# Substitutions in a minibinder against a bacterial DUF5071 domain-containing protein

Target sequence: MNSFEQNLADLVPVDKLDTDKASALTALGYPAIEPILPQLLEWLQDINWPVAQVLQPLLAGIGPPLAPHLRQILRGNDDIWIYWILVSVVAYSPALAGCLTDELEHLAANGSAKEGVRNAARDILNGNYREPA

Starting binder, 87 residues: PRNEKLPFGAQLLIFSILKDILKEYKEKGYPLEDIKELNFDVVDEDGEIYTVKGSDELGIIVVYSKETGEELWALLVDDDFNLFSIT

The site comprised the target's helical residues Gln45, Pro50, Gln53, Ile80, Trp81, Tyr83 and Trp84, and its loop residues Lys16, Leu17, Asp46, Asn48, Trp49, Asp78, Lys114 and Glu115. The binder met it with its N-terminal loop, first helix and fifth strand. All structures and binding outcomes here were predicted in silico, not measured.

Each round made substitutions in the incumbent, the best binder up to that point, and was compared with it.

## Round 1: R2K

The binder's loop residue Arg2 lay against the target's Gln45, Asp46, Trp49 and Ile80 and formed a salt bridge with Asp78. With R2K, predicted affinity fell sharply. Lysine kept the salt bridge and hydrogen-bonded to Gln45 but lost Asp46, suggesting that arginine's broad, flat guanidinium group supplied more than charge.

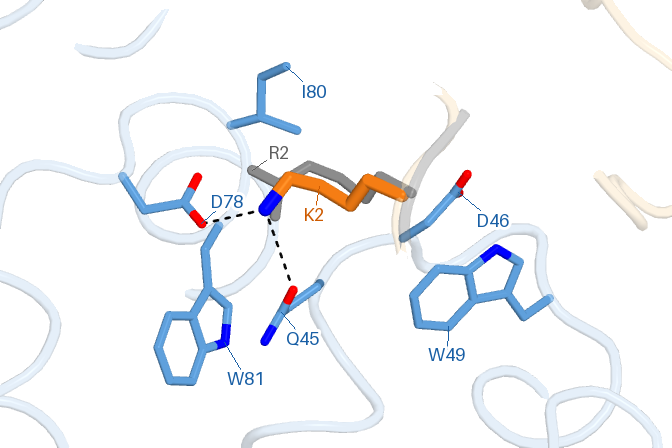
R2K beside target Gln45, Asp46, Trp49, Asp78 and Ile80, with the old side chain gray, the new one orange and target residues blue. In every panel, a dashed line is a polar contact in that particular model; the text counts only contacts that most of the models share.

## Round 2: R2E, F15E, S85T

Alongside Arg2, this round replaced the binder's helical Phe15 and strand residue Ser85. Both touched target Asn48, Ser85 also through a backbone-to-backbone hydrogen bond. The variant came out far behind in the prediction and could not be placed reliably. Glutamate at position 2 may have repelled target Asp78, though its effect was not isolated.

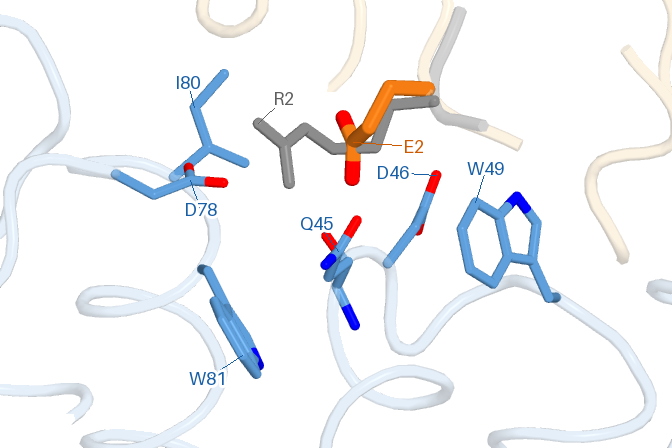
R2E overlaid on the earlier pose, near target Asp46, Trp49 and Asp78.

## Round 3: F8L, F15M, L83E

The binder's helical Phe8 nestled against target Ile80, Tyr83, Trp84 and Glu115. Phe15 touched Asn48, while the binder's Leu83, in the fifth strand, had no consistent partner. Changing all three was computed to be strongly unfavorable, and the binding mode became uncertain. Losing an aromatic ring from a largely hydrophobic patch was one plausible cause.

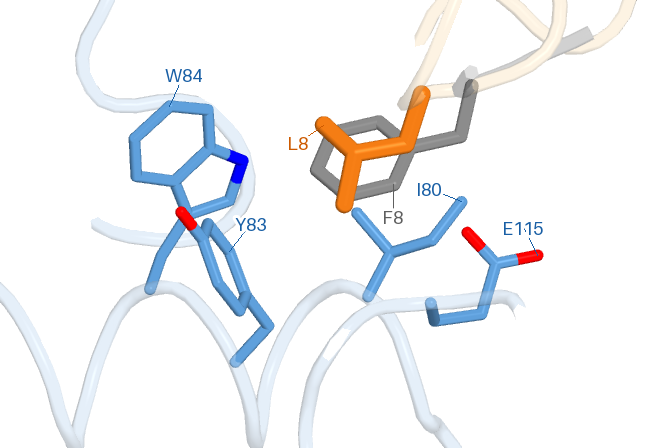
F8L with target Ile80, Tyr83, Trp84 and Glu115.

## Round 4: P1L, Q11K, S85H

The binder's Pro1 made a backbone hydrogen bond to target Lys16, its helical Gln11 grazed Asp46, and Ser85 paired with Asn48. Predicted affinity fell steeply on replacing them. No dependable pose emerged; histidine may have crowded the backbone pairing, but any of the three could have contributed.

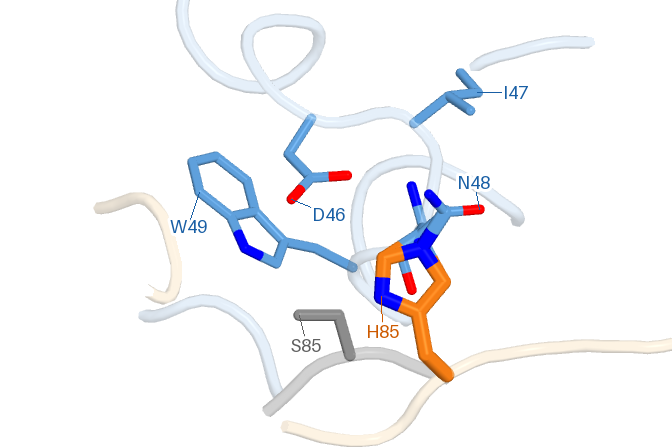
S85H near target Asp46, Asn48 and Trp49.

## Round 5: F8Y, F15L, I86K

Phe8 and Phe15 were changed together with the binder's loop residue Ile86, which brushed target Lys16, Leu17 and Pro50. The prediction put this variant far behind.

Tyr8 hydrogen-bonded to Asp46 and Trp84 and lay against Asp46 and Ile80, but no longer against Tyr83, Trp84 or Glu115. Leu15 still touched Asn48, and Lys86 met Leu17. Elsewhere, the binder's Arg2 lost its packing with Gln45, and its Leu12 with Trp84. The new hydrogen bonds apparently did not repay the lost packing.

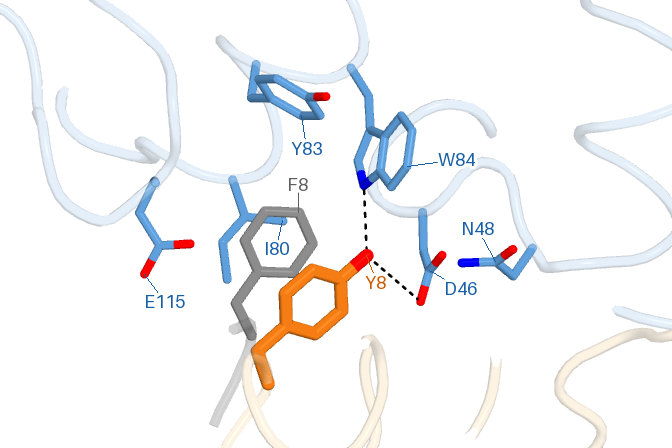
F8Y among target Asp46, Ile80, Tyr83, Trp84 and Glu115.

## Round 6: S85F

Ser85, the binder's backbone partner for target Asn48, was changed alone to phenylalanine. The substitution was computed to be highly unfavorable and left the docking unresolved. Closely paired backbones probably left too little room for a ring.

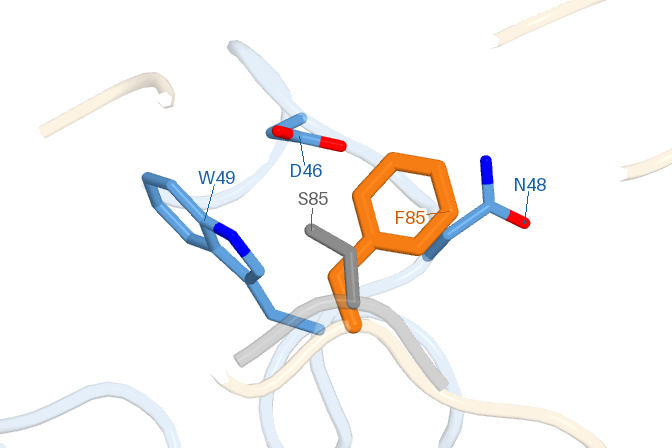
S85F beside target Asp46, Asn48 and Trp49.

## Round 7: F8Y, Q11E, F84K

This round altered Phe8 on the hydrophobic patch, Gln11 near target Asp46, and the binder's strand residue Phe84, which rested on Pro50 and Gln53. Predicted affinity fell by a wide margin, with no trustworthy placement. Glutamate near Asp46 and lysine in place of a ring on Pro50 were both possible liabilities, as was Tyr8.

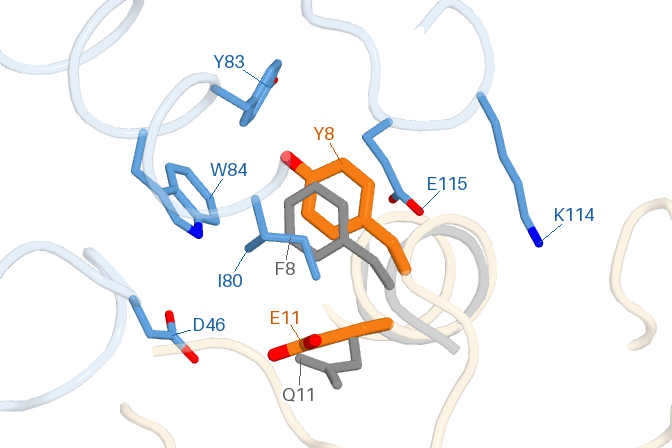
F8Y and Q11E superimposed on the earlier pose, near target Asp46, Tyr83 and Trp84.

## Round 8: S85Y

Tyrosine was tried in place of the binder's Ser85, against target Asn48. It came out far behind in the prediction, without a well-defined complex. Restoring a hydroxyl did not compensate, consistent with side-chain size being the problem.

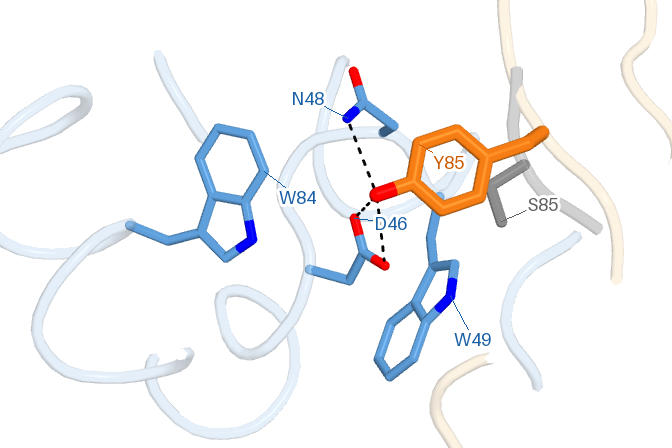
S85Y with target Asp46, Asn48, Trp49 and Trp84.

## Round 9: L6I, G9R, K28E

The binder's loop residue Leu6 and helical Gly9 and Lys28 all lacked persistent target contacts. With the three substitutions, predicted affinity rose, and the variant became the incumbent.

Arg9 lay along target Lys114 and hydrogen-bonded to its backbone, while Ile6 and Glu28 remained unengaged. Arginine's reach and hydrogen-bond donors suit an exposed loop backbone, so this contact may explain the gain, although G9R was never tested alone.

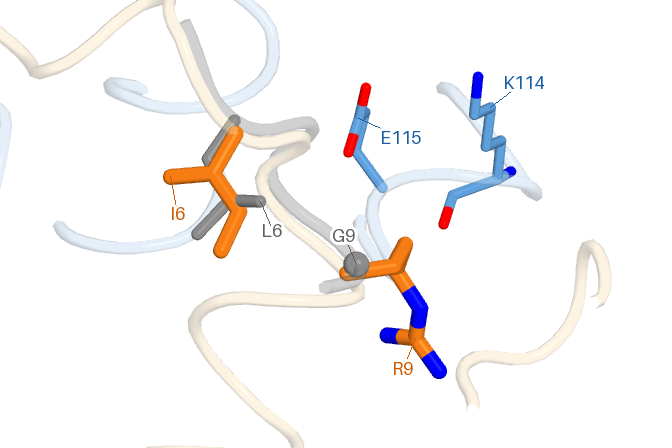
G9R and L6I with target Lys114 and Glu115.

## Round 10: R2L, F84Y, I86V

In the new incumbent, binder Ile86 rested on target Pro50, as did Phe84, and Arg2 still bridged to Asp78. Replacing these three was computed to be very unfavorable and gave no credible pose. Leucine could not form the salt bridge, a likely but unseparated cause.

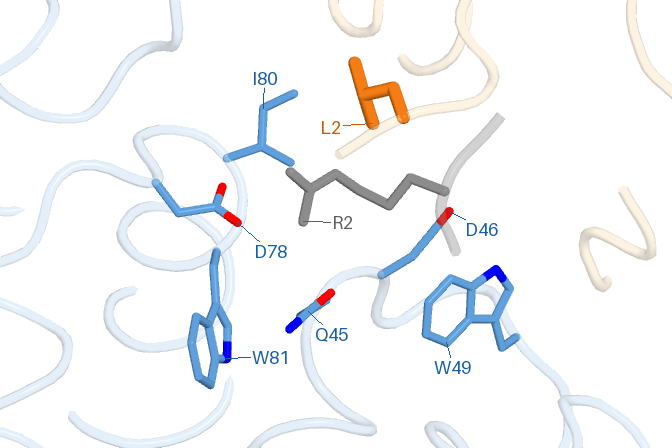
R2L laid onto the earlier pose, near target Trp49, Asp78 and Ile80.

## Round 11: N39D

Asn39, in the binder's first strand, had no lasting target contact. N39D left predicted affinity essentially unchanged and was not retained. Aspartate was likewise unengaged, presumably too distant for its charge to matter.

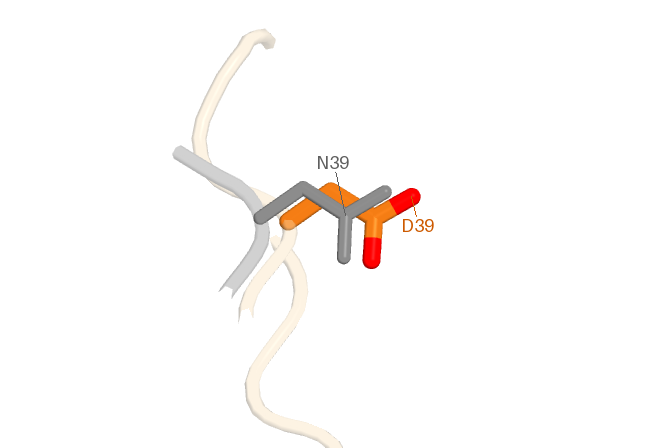
N39D, with no target residue close enough to draw.

## Round 12: L18I

Leu18, in the binder's first helix, also made no regular contact with the target. L18I came out ahead in the prediction and joined the incumbent. Isoleucine gained no partner, so the contacts did not explain the result; altered packing within the binder was one possibility.

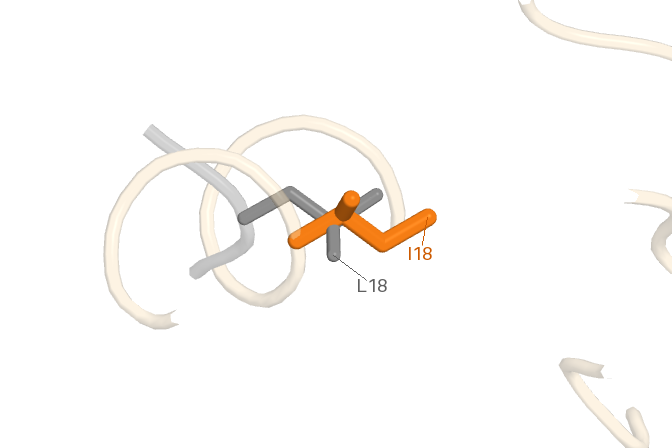
L18I, with no target residue within drawing range.

## Round 13: T87S

The binder's C-terminal Thr87 only skimmed target Lys16. T87S was computed to be about neutral, and the incumbent stood. Serine kept the same glancing contact, suggesting that threonine's methyl group contributed little.

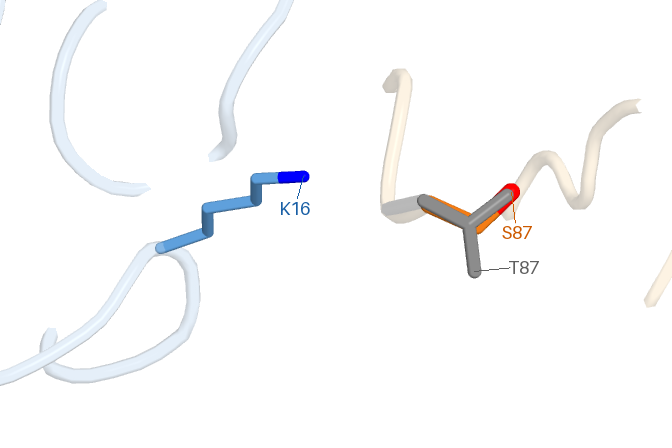
T87S near target Lys16.

## Round 14: Q11F, F15Y, F84L

These substitutions replaced binder Gln11 near target Asp46, Phe15 against Asn48, and Phe84 on Pro50 and Gln53. Predicted affinity fell heavily, and the binder's position was uncertain. Added bulk on the helix or loss of the ring at position 84 could have been responsible.

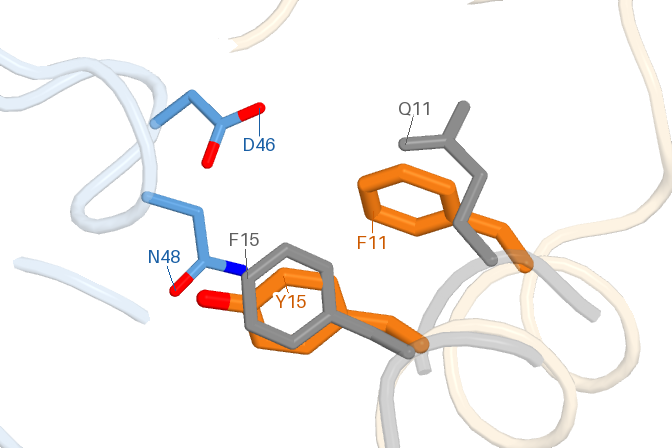
Q11F and F15Y overlaid on the earlier pose, beside target Asp46 and Asn48.

## Round 15: F84Y

Binder Phe84, resting on target Pro50 and Gln53, was now changed to tyrosine alone. The variant came out roughly level in the prediction and was not adopted. Tyr84 kept both contacts, as expected if the ring did the packing. This pointed to R2L or I86V as the likelier source of the loss in round 10.

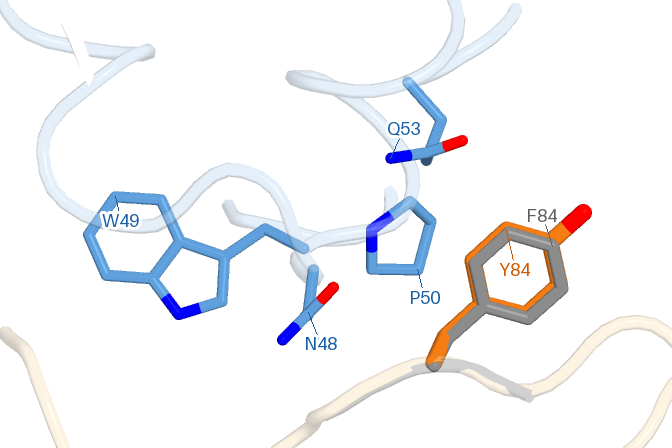
F84Y with target Asn48, Trp49, Pro50 and Gln53.

## Round 16: P1G

The binder's Pro1 engaged target Lys16 through a backbone hydrogen bond. P1G was computed to be markedly unfavorable. Glycine kept that bond, so the contacts offered no explanation. Proline's rigidity may have helped to orient the neighboring Arg2.

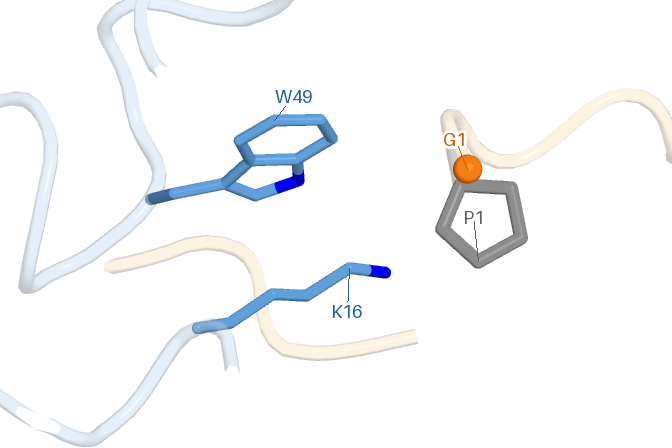
P1G near target Lys16 and Trp49.

## Round 17: R2Q, L12W, F15H

In this incumbent, binder Arg2 also hydrogen-bonded to the backbone of target Gln45, while helical Leu12 leaned on Trp84 and Phe15 on Asn48. The triple substitution finished far behind in the prediction, with no reliable arrangement. Glutamine lacked the charge for Asp78, and tryptophan may have crowded Trp84, but the effects could not be separated.

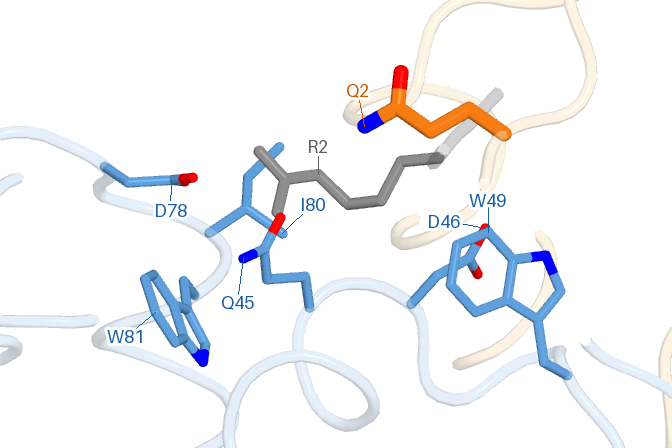
R2Q among target Gln45, Asp46, Trp49, Asp78 and Ile80.

## Round 18: R2F, F8L, I86A

Binder Arg2 and Phe8, which both touched target Ile80, were replaced along with Ile86 on Pro50. Predicted affinity fell drastically, and no convincing pose was found. Removing the salt bridge while shrinking two hydrophobic side chains probably weakened several parts of the interface at once.

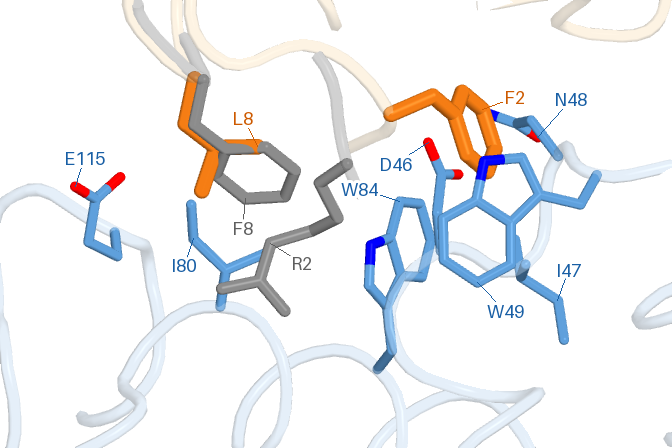
R2F and F8L superimposed on the earlier pose, near target Asp46, Trp49, Ile80 and Trp84.

## The final design

The best design was the incumbent from round 12, carrying L6I, G9R, L18I and K28E. It came out far ahead of the starting binder in the prediction, with a confidently modelled interface.

Final sequence: PRNEKIPFRAQLLIFSIIKDILKEYKEEGYPLEDIKELNFDVVDEDGEIYTVKGSDELGIIVVYSKETGEELWALLVDDDFNLFSIT

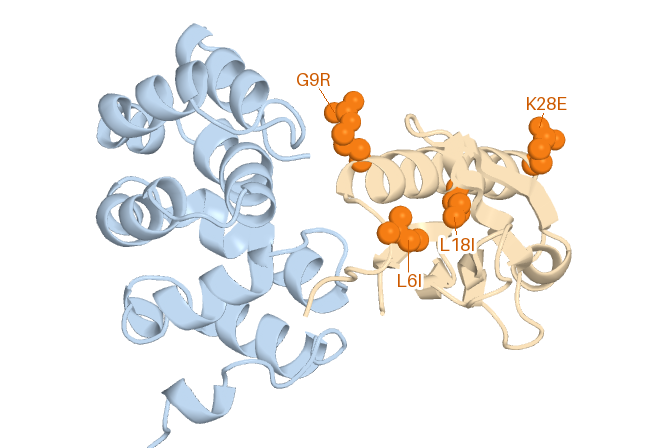
The final complex, with the target pale blue, the binder pale orange and side chains that differ from the start as orange spheres.

## What this target wants from a binder

The predictions favored arginine at binder position 2, bridging to target Asp78 and lying against Gln45, Asp46, Trp49 and Ile80; even lysine was a poor replacement. They favored proline just before it, and a small residue, serine, at position 85, where the backbone paired with Asn48. Phenylalanine or tyrosine served at position 84, over Pro50 and Gln53.

Hydrophobic packing carried much of the remaining modelled interface: binder Phe8 on Ile80, Tyr83 and Trp84, Leu12 on Trp84, Phe15 on Asn48 and Ile86 on Pro50. These were replaced only in combinations, so their individual requirements were less certain. The computed gains came with Arg9 reaching the backbone of target Lys114, introduced alongside Ile6 and Glu28, and with Ile18 outside the interface.

The predictions argued most clearly against replacing Arg2, putting glycine at position 1, or placing an aromatic ring at position 85.